A surface that mixes charged and greasy side chains poses a chemical problem: a binder must cover the nonpolar parts without leaving buried charges and polar groups unpaired. This site on ATP synthase subunit delta from Bdellovibrionota has a lysine-rich helix studded with hydrophobic residues, and a neighbouring patch where helix ends, loops and strands meet. The binder is an antibody Fv. All structures and outcomes here are computed, and none has been tested in the laboratory.

Target sequence: MKEKNVAKAYAKAIFSLGKESNINTAQELTALTEVINASNDLENVMFLDVFTIEEKTSVLNDVLTKLGLSQVVKSFINFLLQEKRIGILPLIFKEVIVMDDHEKGFMRGTIEGNADSIDTESLNKIKSFIKSQLGSEPELTYTKNEKITAGVRVTVEDYQIDASVDKQLNTLKESIING

Starting antibody: VH: EVQLVESGGGLIQPGGSLRLSCVVSGFIFSRYGMSWIRQAPGKGLEWVSVIENDGEIYYADSVKGRFTISRDSSQNTLYLQMNSLRAEDTAVYYCARFDGYIDAWGQGTLVTVSS VL: DIQMTQSPSPLSASVGDRVTITCQASQDVDFLLNWYQQKPGKAPKLLIHDASQLEAGVPSRFSGSGSGTDFTFTISSLQPEDIATYYCQQNYYDQLTFGGGTKVEIK

A model of the two together, with the target as the first chain:
């Protein structure tokens, strides 16, 4: 059903507004969802089509105020009520949680090589190269791996590169820049 | 800076096969969907395929069964395997990033299918 | 199979004119309609997403409106650099269908 694509669009909007306002919208929507799930009466008021928008708004605003939610989230929830889209809130919430998980996931990686350690200059060159490839500076941990006979292997999430610290990184860097 | 660089285009005979590549940088590849869009000479944009970040894949009816989209996240590379090529597949093929809509495009690679 | 119909095509206008392009979907696409600009010899560029949301860095003379099946793209005051072909595209359905394009030319 196409509601999934609409829910994704709303989730991007509220998540982006939260970031601009320094508000954790994922945390606030989690709190709201927990309260709704704990009460059959509230769940019925929110999602059943037997209540007027005024009735839903009255009950919901009391809940939102008692939870102490931000004006950003309160306005968003009331907007969904007025547009008669409160019924897709569970789908919107699911998508916001995915976005939050991605944002909270540090970009972490490993450097593997045959040497006991890696010098700071080489580490900084690798971090700079990874930033150019993935858009953010990684947290990298060095691990000795005797199976690596030459150079290093760098792994960040699913991205992987096998290179010597000096020549292969410079060569890959130049081939990407020159296209 | 977000970059998408296509390669693998060229001249091929009808019935042939060709594999396009798109190497990306400047974003975490596995967190985004990717798409191929083509444009025949002098014509409009035609969507070809999309692979979403959750792995769901969709194709235009005109290419179903002949084209296969795939990705290798370890190499930051998107692929389009094109089989049973026809003259009407002649186009510039664009690699594009998809995040609920297409927000970044490559410069394209030309595929010419001619006898 | 969703079809996207753009009009007019082509379009000629003078610098400073208000230019309006319409896009009609054969089925309801909610607000999930986007507008792209393609200058000759260049890759397309996103201008507007989700019917009316202006992409960052895009001049404010560009705007979009509509929902459901009928959408409008407007250039409030046409500039010489706006010579391009404009495409609508929907992403409500799994197929990411483009309109046929509208070529905008300066008289």
């Amino acid at each position: 059903m196409k509601e999934k694509n609409v829910a994704k669009a709303y989730a991007k909007a509220i998540f982006s507004l939260g970031k601009e306002s320094n508000i954790n919208t994922a945390q606030e929507l989690t709190a709201l969802t927990e309260v709704i799930n704990a009460s059959n009466d509230l769940e019925n008021v929110m999602f059943l089509d037997v209540f007027t928008i005024e009735e839903k708004t009255s009950v919901l605003n009391d809940v939102l105020t008692k939870l102490g939610l931000s004006q950003v989230v309160k306005s968003f929830i009331n907007f969904l009520l007025q547009e008669k889209r409160i019924g897709i809130l569970p789908l919107i919430f699911k998508e916001v949680i995915v976005m939050d998980d991605h944002e909270k996931g540090f970009m972490r990686g490993t450097i593997e090589g045959n040497a006991d350690s890696i010098d700071t200059e080489s580490l900084n060159k690798i971090k700079s190269f990874i930033k150019s490839q993935l858009g953010s500076e990684p947290e990298l941990t060095y691990t000795k791996n005797e199976k690596i006979t030459a150079g290093v292997r760098v792994t960040v999430e699913d991205y992987q590169i096998d290179a010597s610290v000096d020549k292969q990184l410079n060569t890959l860097k130049e081939s990407i820049i020159n296209g | 800076e977000v970059q998408l660089v296509e390669s693998g285009g060229g001249l091929i005979q009808p019935g042939g096969s060709l594999r396009l590549s798109c190497v990306v940088s400047g974003f975490i590849f596995s967190r985004y969907g990717m798409s191929w869009i083509r444009q025949a000479p002098g014509k409009g944009l035609e969507w070809v395929s999309v692979i979403e970040n959750d792995g769901e894949i969709y194709y235009a009816d005109s290419v179903k069964g002949r084209f296969t989209i795939s990705r290798d996240s370890s190499q930051n590379t998107l692929y389009l395997q094109m089989n049973s090529l026809r003259a009407e597949d002649t186009a510039v093929y664009y690699c594009a990033r998809f995040d609920g809509y297409i927000d970044a495009w490559g410069q394209g690679t030309l595929v010419t299918v001619s006898s | 199979d969703i079809q996207m119909t753009q009009s007019p095509s082509p379009l000629s206008a003078s610098v400073g004119d208000r230019v309006t392009i319409t896009c009609q979907a054969s089925q309801d696409v909610d607000f999930l309609l986007n507008w792209y600009q393609q200058k000759p010899g260049k890759a397309p560029k996103l201008l507007i997403h989700d019917a009316s949301q202006l992409e960052a860095g895009v001049p404010s003379r560009f705007s979009g409106s509509g929902s459901g099946t009928d959408f409008t793209f407007t250039i409030s005051s046409l500039q010489p650099e706006d010579i391009a072909t404009y495409y609508c595209q929907q992403n409500y359905y799994d197929q990411l269908t483009f309109g046929g394009g509208t070529k905008v030319e300066i008289k």

Numbering runs sequentially along each chain rather than following an antibody scheme. Antibody residues are labelled heavy-chain or light-chain, and unlabelled residues belong to the target.

At the start, light-chain D30, F31, L32, Y92 and Y93 cover the helix from K2 to Y10. Heavy-chain D54, E52 and D99 form salt bridges with K4, K8 and K12, respectively, while heavy-chain R31 reaches H102 and E157.

The first mutant combines light-chain N91V and Y93D, and its predicted binding is about the same as that of the starting design. The valine only grazes N5, as the asparagine did. The aspartate gives up the tyrosine's contact with K2 and forms no salt bridge in return, so an acid placed near a lysine need not pair with it. Neither swap is kept.

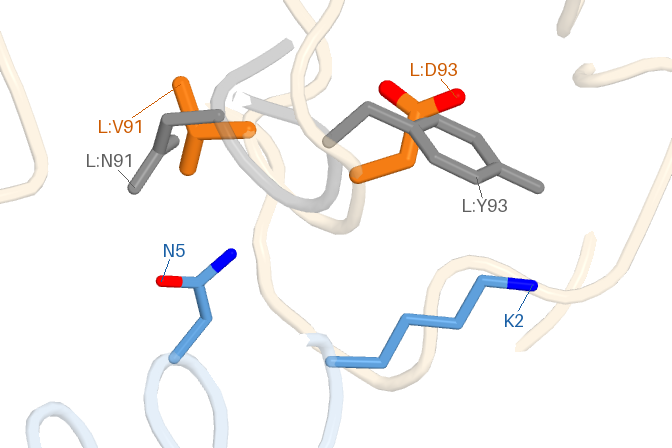
Light-chain Y93D and N91V are shown near K2 and N5, with old side chains in gray, new ones in orange and target residues in blue. Throughout, dashed lines are the polar contacts of just the one model drawn; the text follows the consensus of the predictions, so the two can differ.

Heavy-chain E52D with light-chain L32F gives a poorer predicted binder. The shorter acid pairs with K4 as well as K8, and the phenylalanine trades N5 for A9 while staying on V6. However, light-chain D30 and F31 both lose V6, and heavy-chain R31 loses its hydrogen bond to H102. The larger ring may crowd its neighbours off the helix, a cost that new heavy-chain contacts with M1 and L134 apparently do not repay.

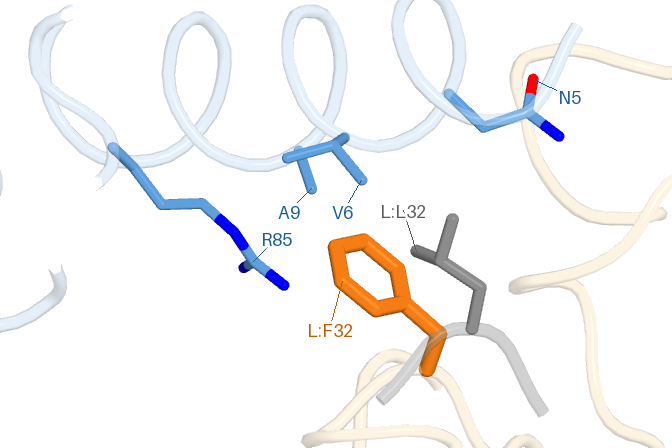
Light-chain L32F is shown with N5, V6, A9 and R85.

Pairing heavy-chain I28V with light-chain Y93W leaves predicted binding essentially unchanged. The valine rests against L134 where the isoleucine met M107, exchanging one hydrophobic partner for another. The tryptophan, for all its size, only brushes M1 and K2. The starting design stays in place.

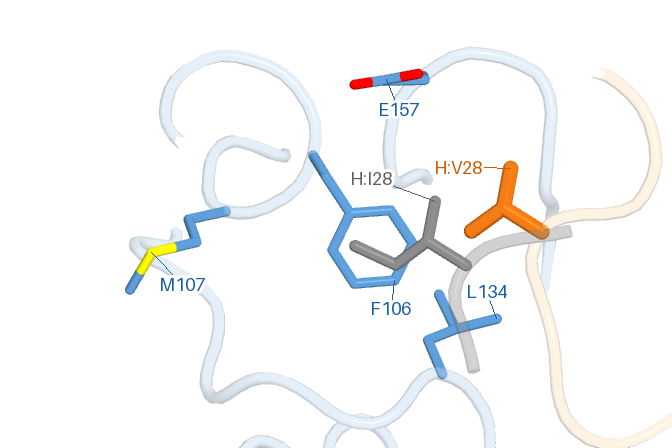
Heavy-chain I28V is shown with F106, M107, L134 and E157.

A mutant carrying heavy-chain R31H and light-chain S52D and N91S is predicted to bind more tightly. The histidine stays against H102 but gives up the arginine's hydrogen bond there and its salt bridge with E157. Light-chain S91 hydrogen-bonds to N5 through its backbone, while light-chain position 52 has no lasting target contact before or after. The whole pose shifts, so the gain may reflect a better overall fit and cannot be assigned to one swap. All three are carried forward in the best design so far.

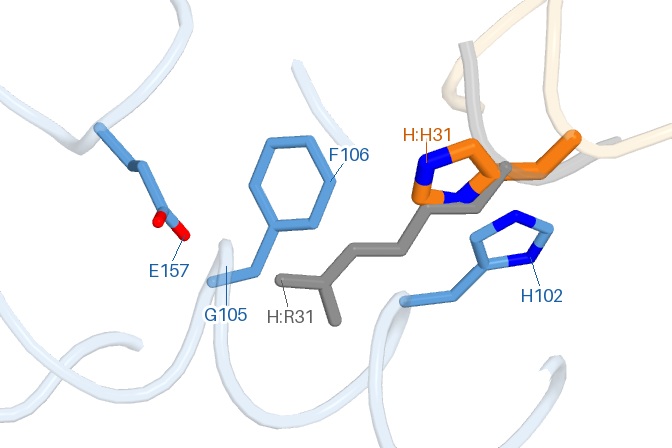
Heavy-chain R31H is shown with H102, G105, F106 and E157.

Adding heavy-chain H31W and D54P produces a better predicted binder. Where the histidine met only H102, the tryptophan spreads across H102, G105, M107 and S136, and hydrogen-bonds to S136. An indole suits such a patch, offering both a broad nonpolar face and a hydrogen-bond donor. The proline abandons the salt bridge with K4 to lie against D158 and Y159.

The pose shifts again, and heavy-chain S30 now hydrogen-bonds to the L134 backbone and, through its own backbone, to Y159. In this arrangement heavy-chain N53 also bonds to Y159, and heavy-chain E56 pairs with K4. The two swaps share the credit, and this mutant becomes the best design so far.

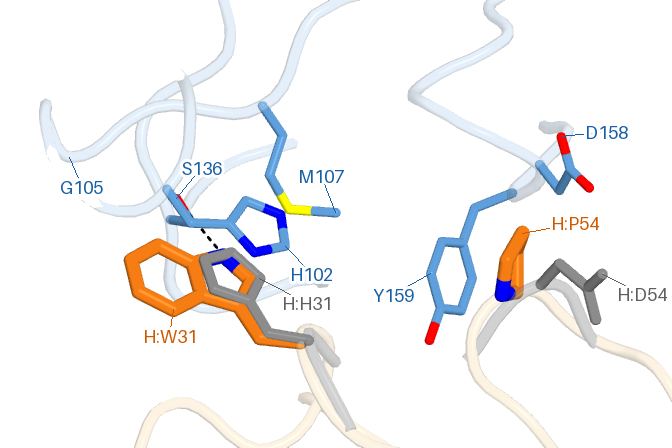
Heavy-chain H31W and D54P are shown with H102, G105, M107, S136, D158 and Y159, with the old binder laid onto the new pose.

With heavy-chain S30A and light-chain L32A and Y93M, the antibody is predicted to bind far more weakly. No reliable pose emerges, so only the old contacts offer clues. The alanines remove the hydroxyl that bonded to L134 and most of the side chain that covered N5 and V6, while the methionine replaces a ring lying on K2. Weakening both patches at once may be the problem.

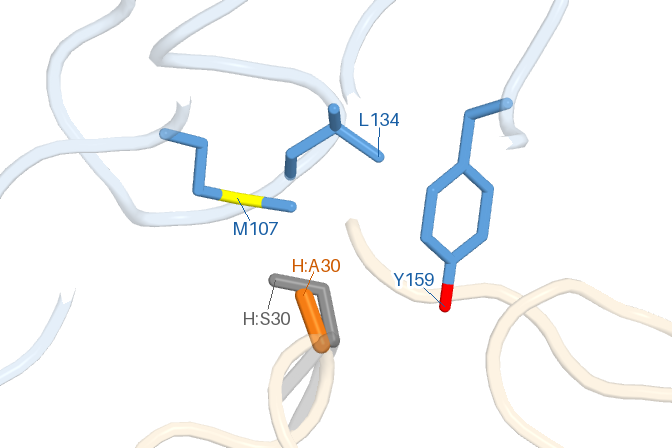
Heavy-chain S30A is shown with M107, L134 and Y159, with the mutant laid onto the earlier design's pose.

Heavy-chain E56A, together with light-chain S91T and Y92K, makes a much poorer predicted binder. Its placement on the target is too uncertain to read contacts from. The swaps remove the acid paired with K4, alter a serine that by now only skims N5, and replace the tyrosine covering K2 and V6. A new positive charge beside this lysine-rich helix is a plausible liability, though it is not tested alone.

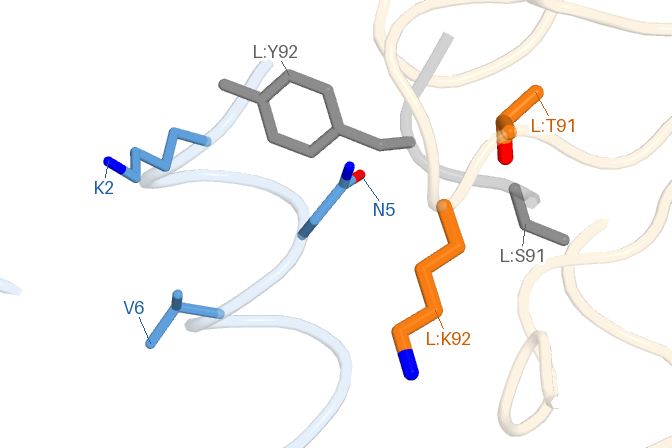
Light-chain Y92K and S91T are shown with K2, N5 and V6.

The next mutant, heavy-chain D99Q with light-chain F31G and D50A, is predicted to bind more weakly. The aspartate at heavy-chain 99 formed salt bridges with K8 and K12, whereas the neutral glutamine hardly reaches K12. The glycine loses the phenylalanine's hold on V6, A9 and Y10, and the alanine loses a faint contact with A9. Either the lost charge pairing or the uncovered hydrophobic patch could explain the decline.

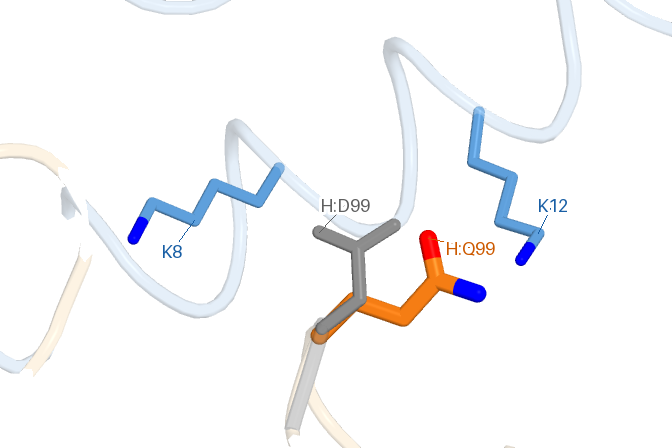
Heavy-chain D99Q is shown with K8 and K12.

Combining heavy-chain S30R and N53H with light-chain S91P yields a far poorer predicted binder. The arginine keeps the bond to L134 and adds one to S136, but both heavy-chain positions let go of Y159. Heavy-chain W31 also loses M107 and S136, which suggests that the long arginine competes with it for space. The proline's backbone bond to N5 evidently does not compensate.

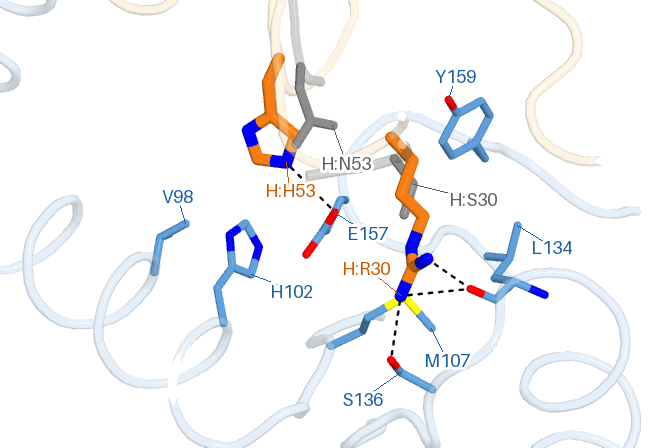
Heavy-chain S30R and N53H are shown with H102, M107, L134, S136, E157 and Y159.

Predicted binding holds roughly steady with heavy-chain E56Q and light-chain D30M. The glutamine loses the salt bridge with K4. The methionine loses the one with R85, although it still lies against that arginine and V6. Light-chain F31 and L32 slip off V6, and the leucine picks up A9. These salt bridges seem dispensable, perhaps because exposed charges are already well served by water. The swaps are not adopted.

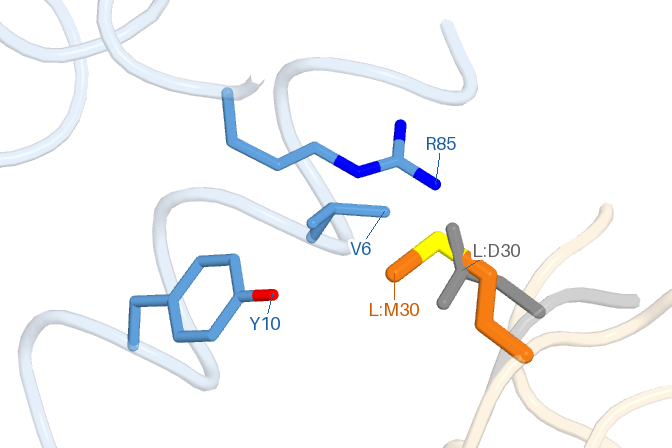
Light-chain D30M is shown with V6, Y10 and R85.

Light-chain D30I and F31L together are predicted to bind much more weakly. The isoleucine touches Y10 and R85 without a salt bridge, and the leucine keeps A9 and Y10, but neither reaches V6. Across the interface, heavy-chain S74 loses its backbone bond and other contact with Q133. Since the previous mutant tolerates losing the acid, the shapes of these branched side chains are the likelier cause.

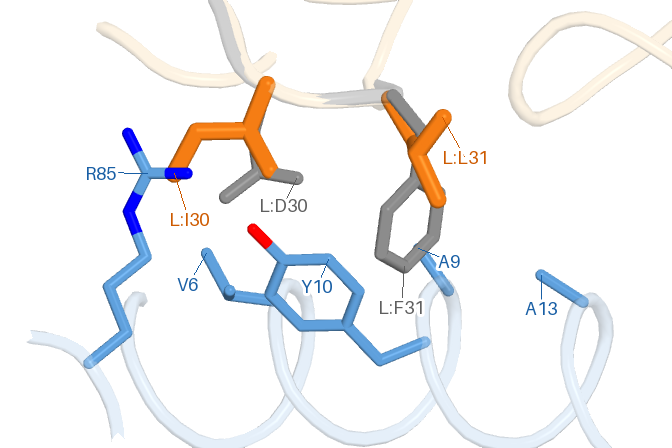
Light-chain F31L and D30I are shown with V6, A9, Y10, A13 and R85, with the old binder laid onto the new pose.

Heavy-chain N53K alongside light-chain L32F is a poorer predicted binder. The lysine gives up the asparagine's hydrogen bond to Y159 and only drifts near K4, E157 and D158. Heavy-chain Y101 loses its contact with K12. As before, the phenylalanine moves from N5 to A9 while light-chain D30 and F31 lose V6. That repetition strengthens the suspicion that a ring fits badly here.

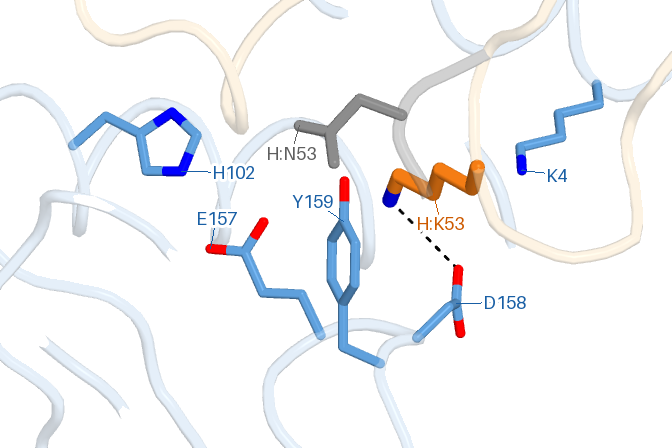
Heavy-chain N53K is shown with K4, H102, E157, D158 and Y159.

Swapping in heavy-chain N53D and P54D with light-chain E55H gives a mutant predicted to bind far more weakly. Both aspartates pair with K4, and the one at heavy-chain 53 also pairs with K8, but they leave Y159. The pose shifts and heavy-chain S30 loses L134 and Y159. The light-chain position makes no steady contact either way. The acids appear to draw the loop toward the lysines at the expense of a better-fitting arrangement.

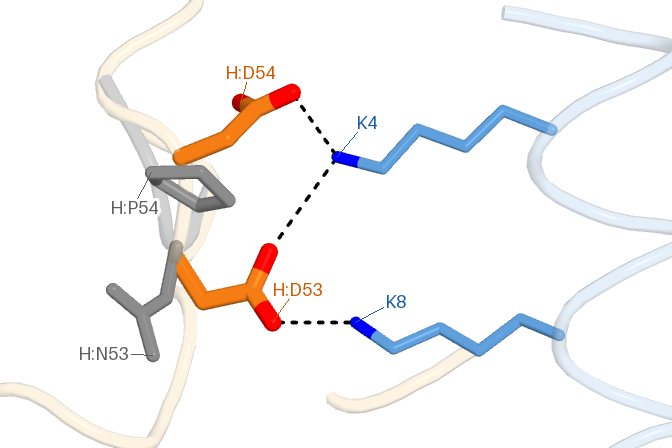
Heavy-chain N53D and P54D are shown with K4 and K8, with the old binder laid onto the new pose.

The light-chain trio F31Y, L32I and Y92G makes a much poorer predicted binder. The isoleucine preserves the contacts with N5 and V6, but the new tyrosine leaves V6 and A9 and scarcely meets Y10. Its hydroxyl may be unwelcome on this nonpolar patch. The glycine forms a backbone bond with K2 but has no ring to cover V6. New contacts with M1 and K2 elsewhere do not seem to make up the difference.

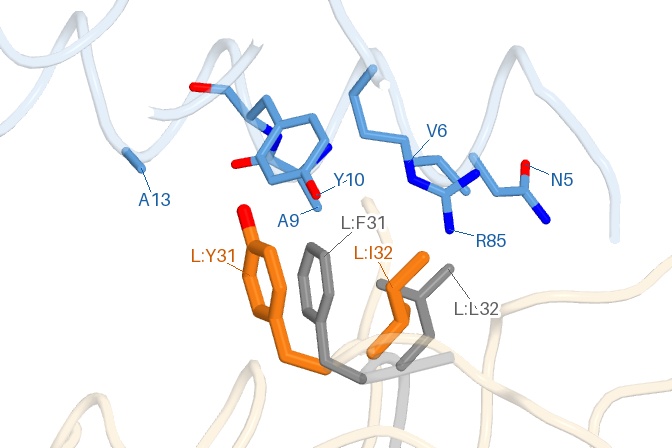
Light-chain F31Y and L32I are shown with N5, V6, A9, Y10, A13 and R85.

For heavy-chain N53D with light-chain D52S, the prediction is weaker binding. The new aspartate leaves Y159 for a salt bridge with K4, heavy-chain S30 loses its bond to Y159, and heavy-chain W31 loses S136. The light-chain swap restores the original serine at a position with no lasting target contact. The loosened heavy-chain patch is the visible explanation, though an indirect light-chain effect remains possible.

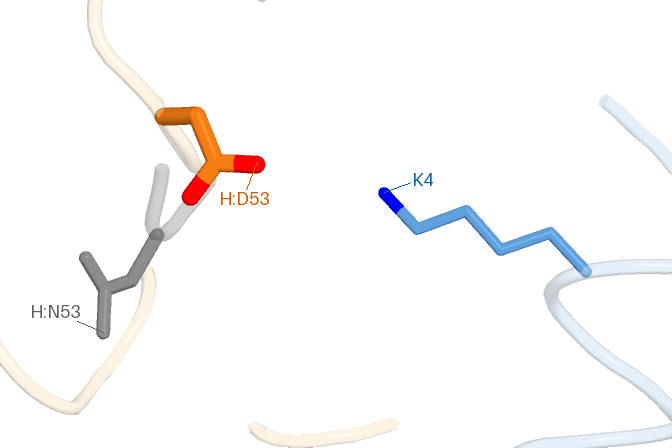
Heavy-chain N53D is shown with K4, with the old binder laid onto the new pose.

Heavy-chain N53D paired with heavy-chain I28T gives about the same predicted binding as the best design so far. The threonine skims L134, G135 and S136, as the isoleucine did. The aspartate again leaves Y159, but only grazes K4, and heavy-chain S30 and W31 keep their contacts. The asparagine's own bond therefore seems expendable when its neighbours stay seated. Neither swap is retained.

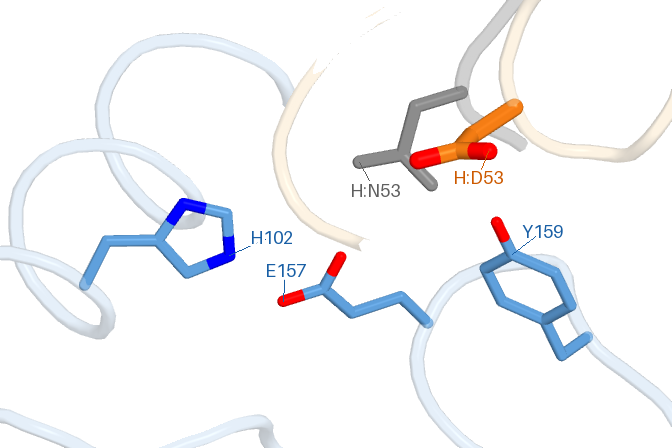
Heavy-chain N53D is shown with H102, E157 and Y159.

Heavy-chain S30K with light-chain L32Y is predicted to bind far more weakly. The modelled complex is too uncertain to show new contacts. A long cation replaces the small serine nestled against L134 and Y159, and a bulky ring replaces the leucine on N5 and V6. Both resemble earlier swaps suspected of crowding, but their effects cannot be separated.

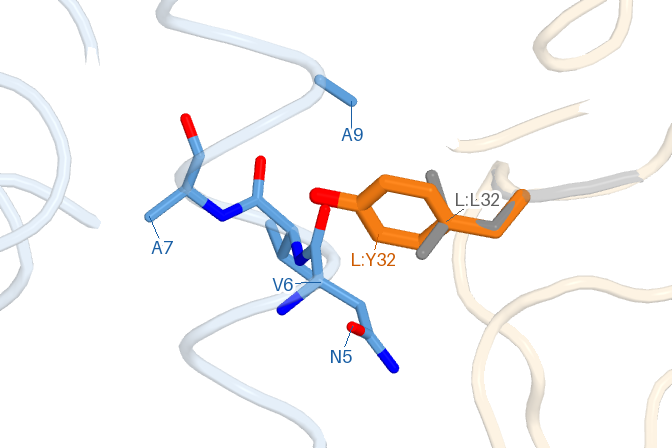
Light-chain L32Y is shown with N5, V6, A7 and A9, with the mutant laid onto the earlier design's pose.

The best design overall is the fifth mutant, which differs from the start by heavy-chain R31W and D54P and light-chain S52D and N91S. It is a far better predicted binder than the starting antibody, and its interface is modelled with confidence.

Final antibody: VH: EVQLVESGGGLIQPGGSLRLSCVVSGFIFSWYGMSWIRQAPGKGLEWVSVIENPGEIYYADSVKGRFTISRDSSQNTLYLQMNSLRAEDTAVYYCARFDGYIDAWGQGTLVTVSS VL: DIQMTQSPSPLSASVGDRVTITCQASQDVDFLLNWYQQKPGKAPKLLIHDADQLEAGVPSRFSGSGSGTDFTFTISSLQPEDIATYYCQQSYYDQLTFGGGTKVEIK

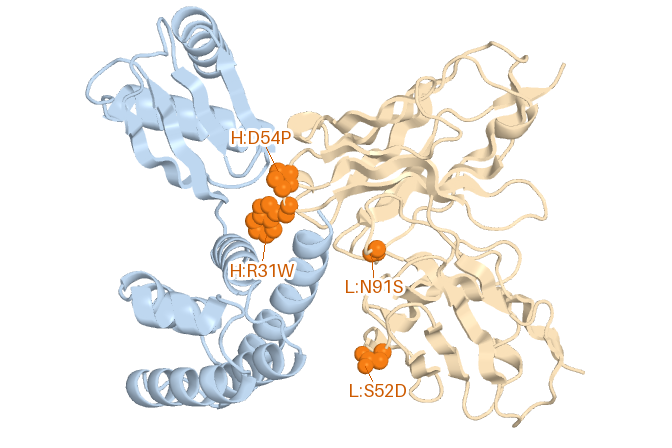
The whole final complex is shown with the target in pale blue, the binder in pale orange and the side chains that differ from the start as orange spheres.

The predictions favor a binder that fits both patches at once, with the caution that every swap was tested in combination. On the heavy chain, they favor tryptophan at 31 across H102, G105, M107 and S136, a small hydroxyl at 30 for the L134 backbone, and proline at 54 against D158 and Y159. Asparagine suits heavy-chain 53, although aspartate is tolerated in one setting, and an acid at heavy-chain 99 complements K8 and K12. On the light chain, they favor phenylalanine at 31, leucine at 32 and tyrosine at 92 around V6 and its neighbours. Heavy-chain 28 and 56 and light-chain 93 appear more forgiving.

The predictions disfavor long basic side chains at heavy-chain 30, aromatic rings at light-chain 32, and the loss of the rings at light-chain 31 and 92. They also argue against gaining salt bridges to the helix lysines at the cost of the fit around L134, S136 and Y159.